Q: The target is the dinitrogenase iron-molybdenum cofactor protein from Candidatus Bathyarchaeota archaeon, and the binder is a 65-residue minibinder. Here are the two sequences.
Target: MGKKSLKIAVATVGNRGLEDEASPYFGKTKTFTIVTVTNGEIKDVKILQNPAATYEQGAGPVAVQLLAKEGVNLAVGGEIGPGASTLLDQHKIRHITAKPHTKVSEIVKKLLKEGIAST
Starting binder: SDAEDLKKKFLKAQDAYLDAMIGEASEDEKDAAKAELIKITGEDPDKNFDKVKDKFMKLYKKLQS

Modelled complex:
């Protein structure tokens, strides 16, 4: 089996990286924390500012476009509307929920332990 | 087919519009994409993006029938 690499985007409330907390919002979250995992190990953490955070409407689709351009495979957290859900599917980006305010590190650890492949 | 041609034009314009909204395009490129979405659907994506998609889907299904 070849190298398995995965980019996980967590909708986050700030700029604290792995110590940051999952946001209750997907489309209007302040940031996305992008965690790159290769062979079960965290290889990179990048913080994206979400331009959709201030939009009065259409924030979900804009946020999905941002994640697609970043090459994200899995989006975690926040409530997703039907427009965002459709675009996630079109880009083959999986979405799972996470309890708001859960640490990014805990989310990633759980995903790695329980197997991202389980879904 | 006319339905597939419409879909291709819509998806191209939608992608260009959303690229502009994430800062990946100029204002001129945004204005062109917006104009194309309005031409296709009759709806302004700046006012209600979800409605633009809904209108496209209705037109697409009508052309397939």
């Amino acid at each position: 089996m070849g190298k398995k690499s995965l980019k996980i985007a967590v909708a986050t409330v700030g700029n604290r990286g792995l110590e940051d907390e999952a946001s209750p919002y997907f489309g209007k979250t302040k940031t996305f924390t992008i965690v790159t995992v290769t062979n079960g190990e965290i290889k990179d953490v990048k913080i994206l500012q979400n331009p959709a955070a201030t939009y009065e409407q259409g924030a979900g689709p804009v946020a999905v476009q941002l994640l697609a351009k970043e090459g994200v495979n899995l989006a975690v957290g926040g409530e997703i509307g039907p427009g965002a859900s459709t675009l996630l599917d079109q880009h083959k980006i999986r979405h799972i929920t996470a309890k708001p305010h859960t640490k990014v590190s805990e989310i990633v650890k759980k995903l790695l332990k329980e197997g991202i492949a389980s879904t | 087919s006319d339905a597939e041609d419409l879909k291709k034009k819509f998806l191209k314009a939608q992608d260009a519009y959303l690229d502009a909204m994430i800062g990946e395009a100029s204002e001129d490129e945004k204005d062109a994409a917006k104009a194309e979405l309005i031409k296709i659907t009759g709806e302004d994506p700046d006012k209600n993006f979800d409605k633009v998609k809904d209108k496209f889907m209705k037109l697409y299904k009508k052309l397939q029938s």
Which part of the target does the binder face?

A: It faces a surface built mostly from helices. Pro51, Pro61, Val62, Gln65, Leu66, Lys69, Gly83, Thr86, Leu87 and Gln90 sit in helices, while Tyr55, Gln57 and Gly58 sit in loops. Greasy patches therefore lie beside polar groups and one positive charge, Lys69. The structures and the binding outcomes discussed here are all computed; however plausible, they are predictions and not measurements.

Q: How does the starting binder sit on that surface?

A: Mainly through its first helix. Binder Ile22 packs against Pro51, Val62, Gln65, Leu66 and Lys69, and Leu18 covers Pro61, Val62 and Gln65. Asp15 and Asp19 hydrogen-bond to Gln65, and Asp19 also forms a salt bridge with Lys69. Met21 packs on Tyr55 and Val62, and its backbone hydrogen-bonds to Tyr55. Farther along, the backbones of Pro45, Asp46 and Phe49 hydrogen-bond to Gln57, while the Phe49 ring rests on Pro61. This design is the first incumbent.

Q: The first round changes three neighbors on helix 1. True or false: relative to the incumbent, D19T/M21V/I22N would favor binding to the target?

A: False; it is predicted to disfavor binding, by a large margin, so the incumbent stays. Asp19 gives up its charge, Met21 becomes smaller, and Ile22 turns polar. The model no longer settles on a trustworthy pose, so the new contacts can't be read. A likely reason is that Asn22 suits the greasy surface around Val62 and Leu66 poorly, but the three substitutions can't be separated.

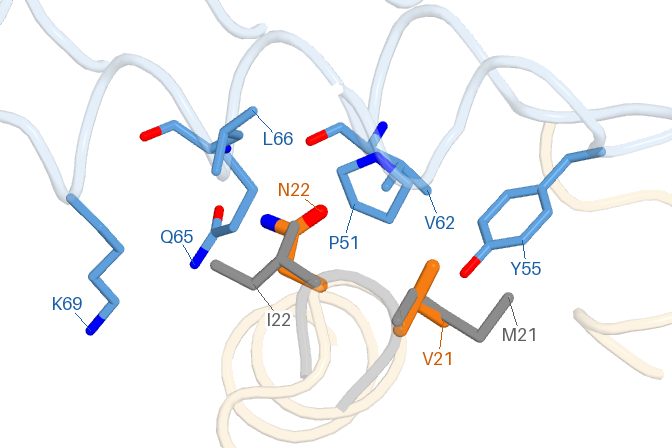
Substitutions I22N and M21V, with target residues Pro51, Tyr55, Val62, Gln65, Leu66 and Lys69; the old side chains are gray, the new ones orange and the target's residues blue. In every panel, a dashed line is a polar contact in that particular model; the text goes by what most predictions agree on, which may be fewer bonds.

Q: The next round moves to Gln14 on helix 1 and Lys53 on helix 3. Is the Q14R/K53M variant an improvement over the incumbent for binding the target?

A: Yes, a predicted improvement, and a plain one; both substitutions carry forward. Before the change, Gln14 only grazes Leu87 and Gln90, and Lys53 only grazes Thr86 and Gln90. Afterward Arg14 hydrogen-bonds to Gln90, and Met53 packs on Thr86 and Leu87. Met53 plausibly helps by putting an uncharged, greasy side chain beside Leu87, though the pair is tested together. The hydrogen bond from Asp15 to Gln65 is missing in this model, yet the prediction still improves.

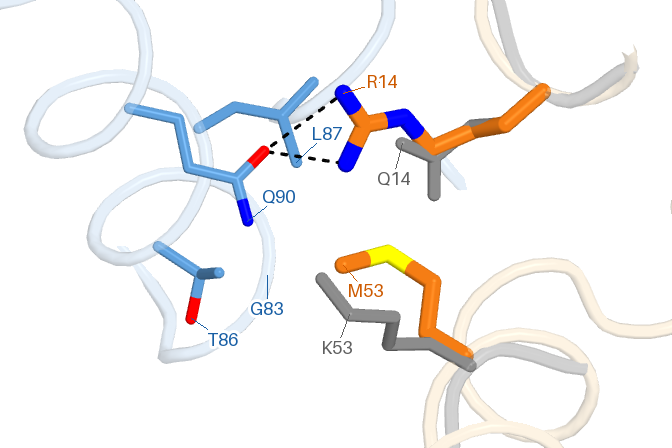
Substitutions Q14R and K53M, with target residues Gly83, Thr86, Leu87 and Gln90.

Q: Now Glu24, in the loop after helix 1, changes along with Glu27 and Glu36 on helix 2. Does E24L/E27K/E36M reduce the binder's affinity for the target?

A: No, predicted affinity seems to increase, again plainly, and the incumbent takes on all three. Only position 24 meets the target. Glu24 scarcely reaches Lys69, whereas Leu24 packs on it, perhaps against the carbon-rich part of that long side chain. Residues 27 and 36 have no steady contact before or after, so whatever they contribute doesn't show at the interface. The gain belongs to the set, not to Leu24 alone.

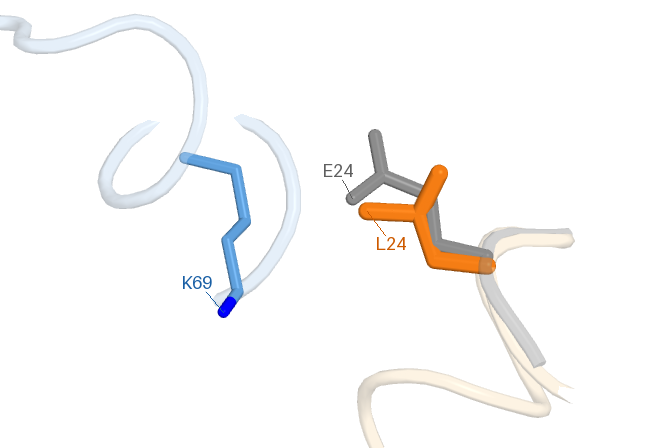
Substitution E24L, with target residue Lys69.

Q: The next three positions are Ser26 in a loop, Asp28 on helix 2 and Asn48 in the loop before helix 3. True or false: relative to the incumbent, S26T/D28A/N48D would favor binding to the target?

A: False; binding is predicted to be essentially unaffected, and the incumbent stays. Residues 26 and 28 don't touch the target in either version. Asn48 only skims Gln57, and Asp48 does the same. With so little contact to alter, a flat result is unsurprising.

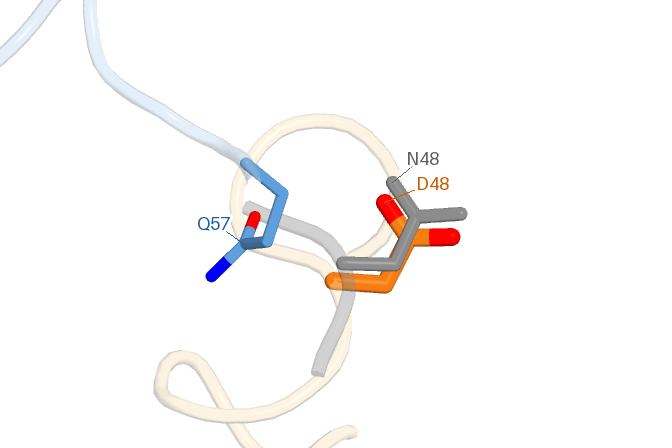
Substitution N48D in the S26T/D28A/N48D variant, with target residue Gln57.

Q: Suppose Asp28 is left alone and the other two substitutions return. Is the S26T/N48D variant an improvement over the incumbent for binding the target?

A: No, it's predicted to be on par, so nothing carries forward. Thr26 stays clear of the target, and Asp48 still makes only slight contact with Gln57. Since the result is flat with or without D28A, that substitution also looks close to neutral.

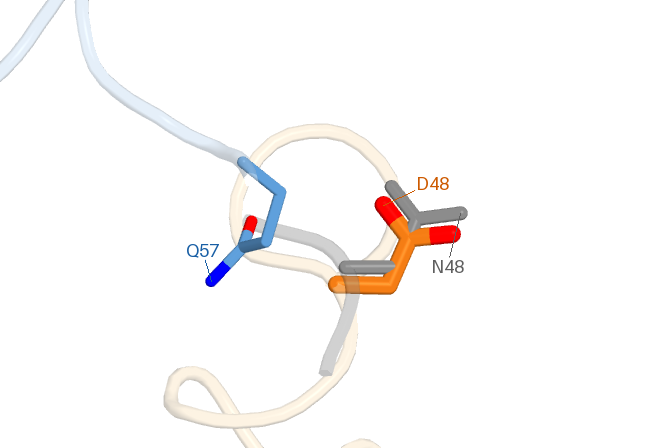
Substitution N48D in the S26T/N48D variant, with target residue Gln57.

Q: Next, N48D is joined by changes at Asp2, near the start of helix 1, and Met57 on helix 3. Does D2E/N48D/M57K reduce the binder's affinity for the target?

A: No, predicted affinity seems steady, and the incumbent is unchanged. Glu2 keeps the negative charge of Asp2, and Lys57 replaces a greasy side chain with a charged one, but neither position contacts the target before or after. Asp48 again just brushes Gln57.

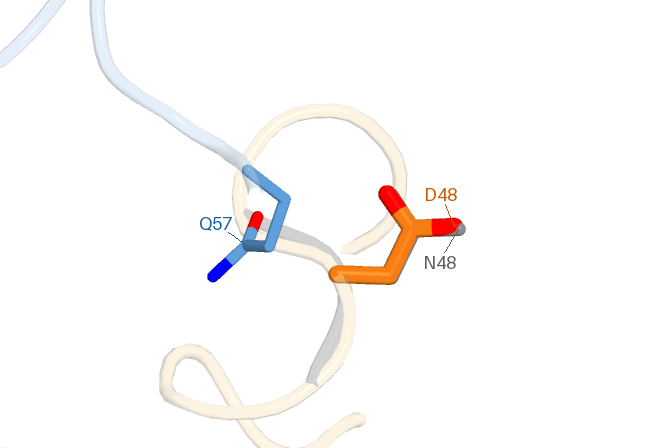
Substitution N48D in the D2E/N48D/M57K variant, with target residue Gln57.

Q: Here are two Asp-to-Glu changes, one on helix 1 and one in the loop before helix 3. True or false: relative to the incumbent, D19E/D46E would favor binding to the target?

A: False; it is predicted to disfavor binding, and strongly, so the incumbent stays. The local contacts hardly warn of this. Glu19 keeps the hydrogen bond to Gln65 and the salt bridge with Lys69, even adding packing on Lys69. Residue 46 still hydrogen-bonds to Gln57 through its backbone. Elsewhere, Leu18 gains packing on Leu87, but Met53 loses its packing on Thr86 and Leu87. Glu is longer than Asp, so it may fit less well here, but the contacts don't fully explain so large a drop.

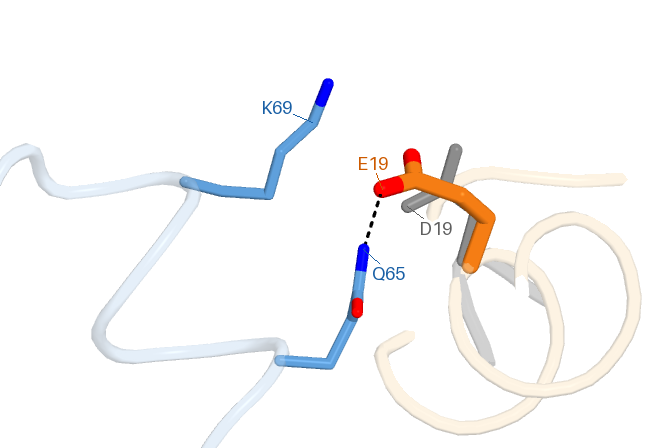
Substitution D19E in the D19E/D46E variant, with target residues Gln65 and Lys69.

Q: N48D and M57K come back without D2E. Is the N48D/M57K variant an improvement over the incumbent for binding the target?

A: No, it's on par by prediction, and the incumbent holds. Position 48 stays at the edge, lightly touching Gln57, and position 57 stays out of contact. Dropping D2E makes no visible difference, which fits a residue that never meets the target.

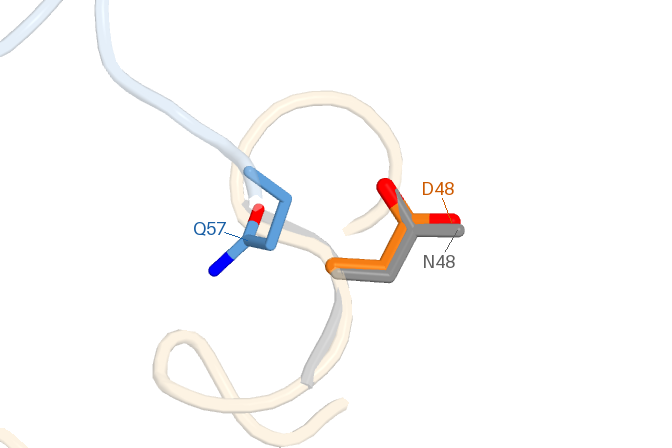
Substitution N48D in the N48D/M57K variant, with target residue Gln57.

Q: The next round puts Gln back at position 14 and trims Ile22, both on helix 1. Does R14Q/I22V reduce the binder's affinity for the target?

A: No, predicted affinity seems steady, though the incumbent isn't replaced. Gln14 packs on Leu87 and hydrogen-bonds to Gln90, just as Arg14 does. Val22 keeps Pro51, Val62, Gln65 and Leu66 but loses Lys69. Val is a little smaller than Ile yet just as greasy, which probably explains why it is tolerated. The model also gains packing from Leu18 on Leu87 and from Met53 on Gly83.

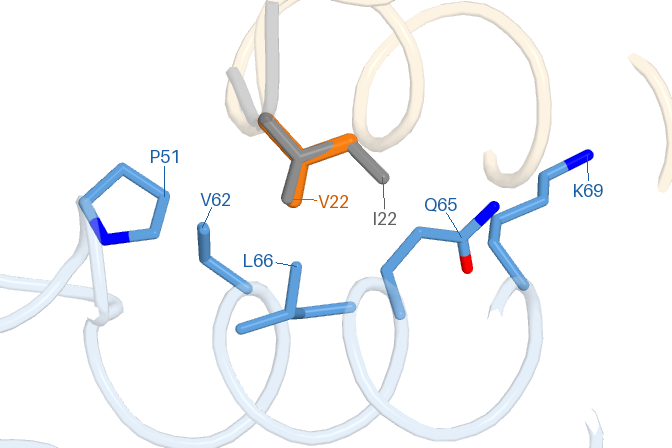
Substitution I22V, with target residues Pro51, Val62, Gln65, Leu66 and Lys69.

Q: R14Q now appears with changes at Leu24 and Met53. True or false: relative to the incumbent, R14Q/L24V/M53Q would favor binding to the target?

A: False; binding is predicted to be about the same, and the incumbent stays. Gln14 again keeps both of Arg14's contacts. Val24, being shorter, loses Lys69, and Gln53 only grazes Pro61, Gly83, Thr86 and Leu87 where Met53 packs on Thr86 and Leu87. Leu18 gains packing on Leu87, which may offset some of that loss. Neither Leu24 nor Met53 looks indispensable in this combination.

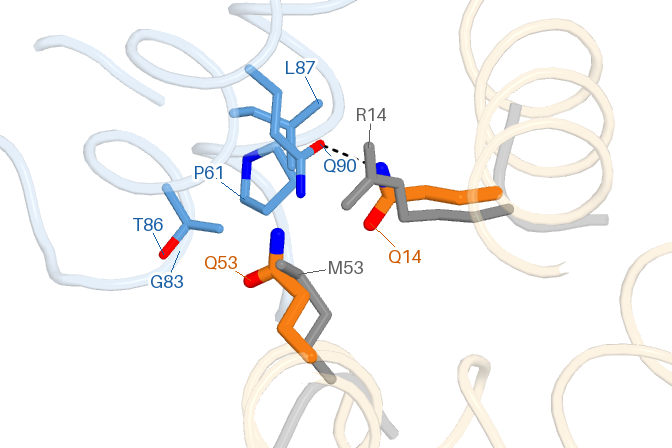
Substitutions M53Q and R14Q, with target residues Pro61, Gly83, Thr86, Leu87 and Gln90.

Q: Two greasy contact residues, Leu18 on helix 1 and Phe49 on helix 3, both become Ile, alongside N48D. Is the L18I/N48D/F49I variant an improvement over the incumbent for binding the target?

A: No, it's a step backward by prediction, and a large one; the incumbent stays. Leu18 normally packs on Pro61, Val62 and Gln65, and Phe49's ring lies on Pro61. With both changed, the model gives no reliable pose. N48D is flat in its earlier rounds, so suspicion falls on the other two. Ile49 lacks the aromatic ring, and Ile18 has a different shape from Leu, but this round can't divide the blame.

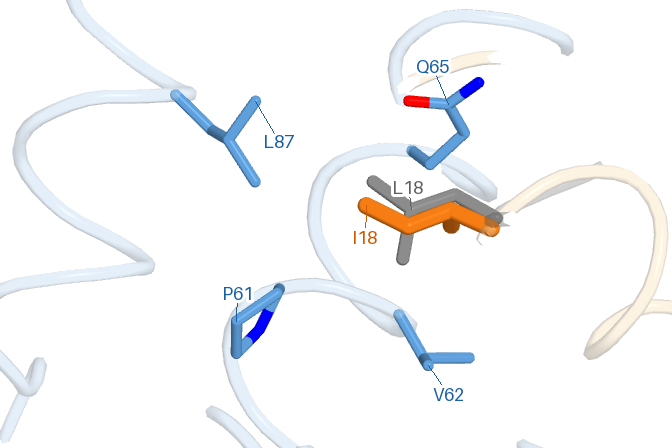
Substitution L18I, with target residues Pro61, Val62, Gln65 and Leu87.

Q: Position 18 changes again, this time to Val, with new residues at 15 and 48. Does D15S/L18V/N48L reduce the binder's affinity for the target?

A: Yes, predicted affinity seems to fall sharply, so the incumbent is kept. Asp15 hydrogen-bonds to Gln65 in the incumbent, and Leu18 packs beside it; no dependable pose survives the change. Val18 is smaller than Leu and may cover less of the greasy surface. Ser15 also removes a charge, and Leu48 is new at its position, so the cause stays shared.

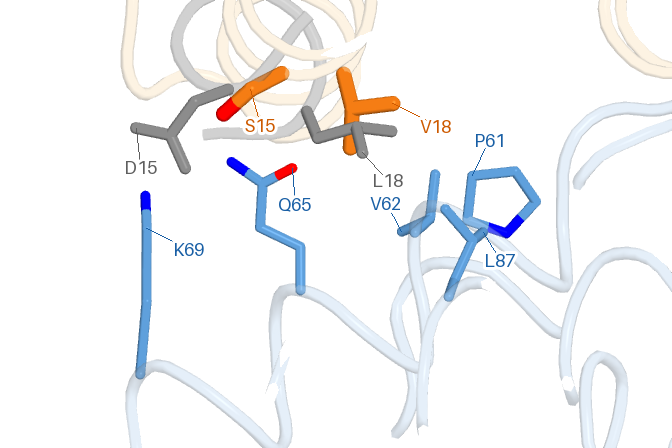
Substitutions L18V and D15S, with target residues Pro61, Val62, Gln65, Lys69 and Leu87.

Q: This round returns to Met57 on helix 3 and adds the final residue of the chain, Ser65. True or false: relative to the incumbent, M57K/S65Q would favor binding to the target?

A: False; binding is predicted to be unaffected, and the incumbent stands. Neither position has a steady contact with the target in either version. Changing a side chain's size or charge seems to matter little where it has nothing to meet.

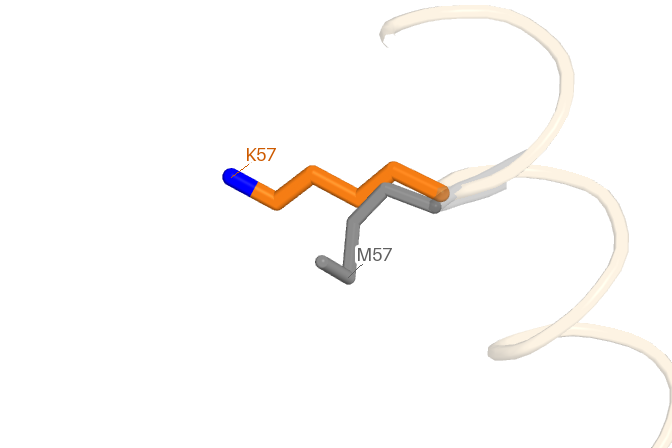
Substitution M57K, with no target residue close enough to be drawn.

Q: Leu18 now becomes Lys, while Ile22 becomes Val and Asp46 becomes Glu. Is the L18K/I22V/D46E variant an improvement over the incumbent for binding the target?

A: No, it's predicted to be a large step backward, and the incumbent remains. The model loses its confident pose. I22V is tolerated alongside R14Q, so it is a less likely culprit here. Lys18 places a positive charge where Leu18 covers Pro61 and Val62, a plausible source of trouble, although D46E is also present.

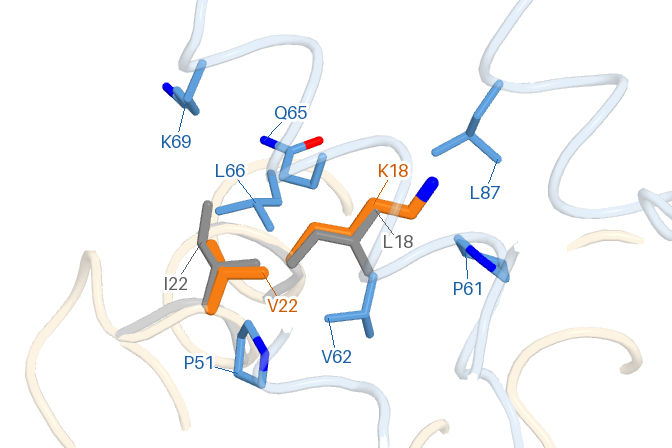
Substitutions I22V and L18K, with target residues Pro51, Pro61, Val62, Gln65, Leu66, Lys69 and Leu87.

Q: D19E returns, now paired with a small polar residue at position 53. Does D19E/M53S reduce the binder's affinity for the target?

A: Yes, predicted affinity seems to drop by a large amount, and the incumbent stays. Glu19 again holds Gln65 and Lys69, salt bridge included. Ser53 loses Met53's packing on Thr86 and Leu87, as expected for a much smaller side chain, while Leu18 gains Leu87. The lost packing may contribute, but the contacts at position 19 don't account for its part in another poor result.

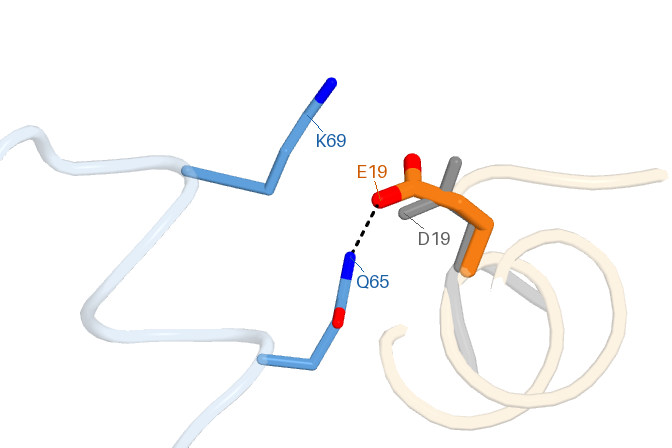
Substitution D19E in the D19E/M53S variant, with target residues Gln65 and Lys69.

Q: Three helix 1 positions change together: 14, 19 and 22. True or false: relative to the incumbent, R14I/D19S/I22L would favor binding to the target?

A: False; it is predicted to disfavor binding by a wide margin, leaving the incumbent in place. Ile14 can't replace the hydrogen bond to Gln90 and only skims Leu87. Ser19 keeps the hydrogen bond to Gln65 but, having no charge, loses the salt bridge with Lys69. Leu22 drops Pro51 and Lys69. The backbone hydrogen bonds from Pro45 and Asp46 to Gln57 vanish too. New packing by Leu11 on Gln90, Phe49 on Gly58 and Met53 on Gly83 doesn't rescue the prediction.

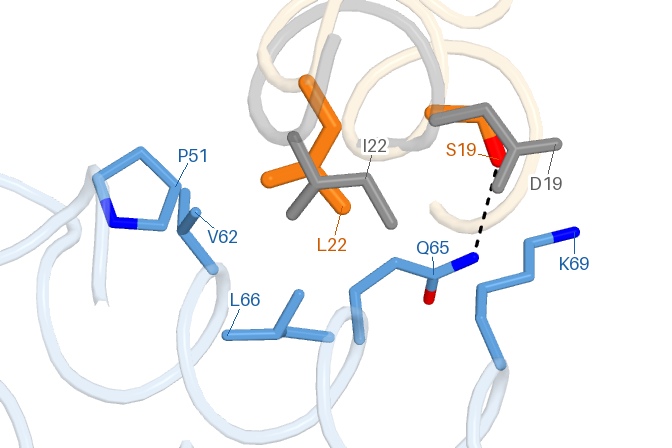
Substitutions I22L and D19S, with target residues Pro51, Val62, Gln65, Leu66 and Lys69.

Q: With Arg14 left in place, I22L now comes with Thr at position 19. Is the D19T/I22L variant an improvement over the incumbent for binding the target?

A: No, it's a step backward, with a large predicted loss; the incumbent stays. Thr19 still hydrogen-bonds to Gln65 and packs on Lys69, but the salt bridge is gone. Leu22 keeps Pro51, Val62, Gln65 and Leu66, losing only Lys69, and Leu24 lets go of Lys69 as well. Val22 also misses Lys69 in a round that stays level, so the missing charge at 19 is the likelier problem, though I22L isn't cleared.

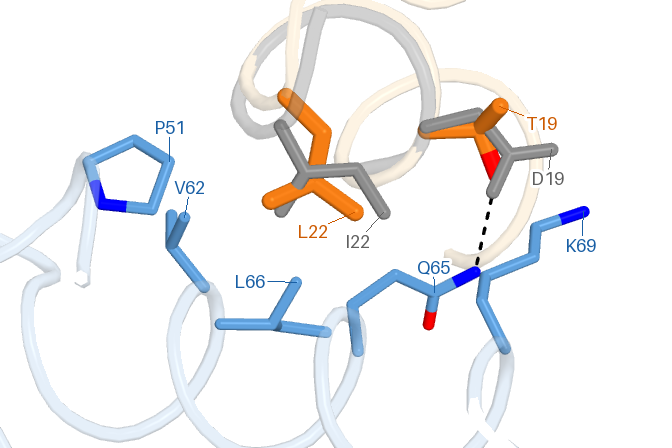
Substitutions I22L and D19T, with target residues Pro51, Val62, Gln65, Leu66 and Lys69.

Q: D46E and M53S now appear together, with Asp19 untouched. Does D46E/M53S reduce the binder's affinity for the target?

A: Yes, predicted affinity seems to decrease, plainly but less severely than when either substitution is paired with D19E. The incumbent stays. Glu46 keeps the backbone hydrogen bond to Gln57, while Ser53 loses Thr86 and Leu87. The lost packing is the visible change, so it is the likelier reason, but D46E could still share in it.

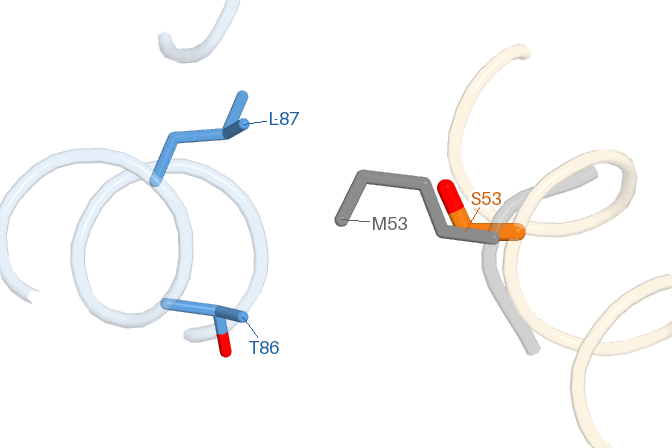
Substitution M53S in the D46E/M53S variant, with target residues Thr86 and Leu87.

Q: This round changes Asp15 and Asp19 on helix 1 and Phe49 on helix 3. True or false: relative to the incumbent, D15T/D19E/F49Y would favor binding to the target?

A: False; it is predicted to disfavor binding strongly, and the incumbent is retained. The model finds no pose worth trusting. Thr15 loses Asp15's charge, and D19E already features in two poor rounds. Tyr49 keeps an aromatic ring but adds a polar hydroxyl, which may sit badly near Pro61. The three effects can't be told apart.

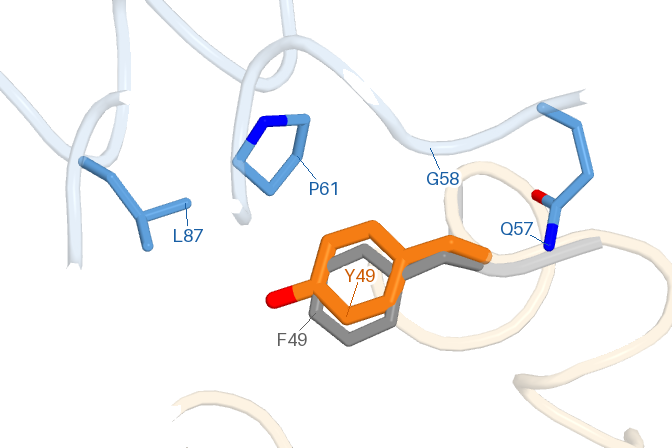
Substitution F49Y, with target residues Gln57, Gly58, Pro61 and Leu87.

Q: Which design is the overall best, then?

A: It is the starting binder with Q14R, K53M, E24L, E27K and E36M, predicted to bind far better than the start, with a confident modelled interface.
Final binder: SDAEDLKKKFLKARDAYLDAMIGLASKDEKDAAKAMLIKITGEDPDKNFDKVMDKFMKLYKKLQS

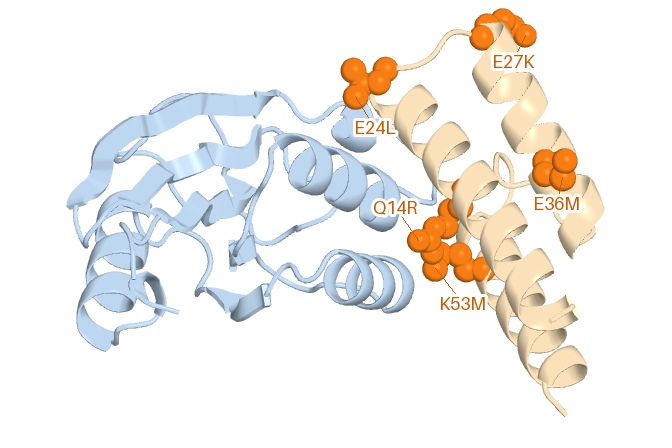
The whole final complex, with the target in pale blue, the binder in pale orange and the side chains that differ from the start as orange spheres.

Q: What does this target want from a binder?

A: The predictions favor a helix that sets greasy side chains beside acidic ones. Position 18 appears to want Leu: Ile, Val and Lys all come with large losses, though never alone. Position 22 wants a greasy residue. Ile serves well and Val seems tolerable, while Leu is unproven because position 19 changes each time it is tried.

Position 19 favors Asp, which pairs with Lys69 and Gln65. Ser and Thr lose the salt bridge, and even Glu, which keeps it, appears only in variants with large losses. Asp15 is also best kept, on weaker evidence, since Ser and Thr are tried there only in mixed sets.

On helix 3, Phe49 is the safest choice against Pro61; neither Ile nor Tyr succeeds in its combination. Position 53 seems to prefer a side chain long enough to reach Thr86 and Leu87. Met does this, Gln is tolerated in one set, and Ser looks poor. Position 14 suits a long polar residue that can reach Gln90, with Arg and Gln about equal. Leu24 may help by covering Lys69, but its value is unsettled. The backbone contacts of Met21 with Tyr55, and of residues 45, 46 and 49 with Gln57, are worth preserving.

What to avoid is polarity or positive charge in the greasy patch around Pro61, Val62 and Leu66, and the loss of negative charge facing Lys69. Changes at positions 2, 26, 28, 57 and 65, which don't touch the target, look nearly neutral, as does N48D at the rim, so effort there is expected to gain little.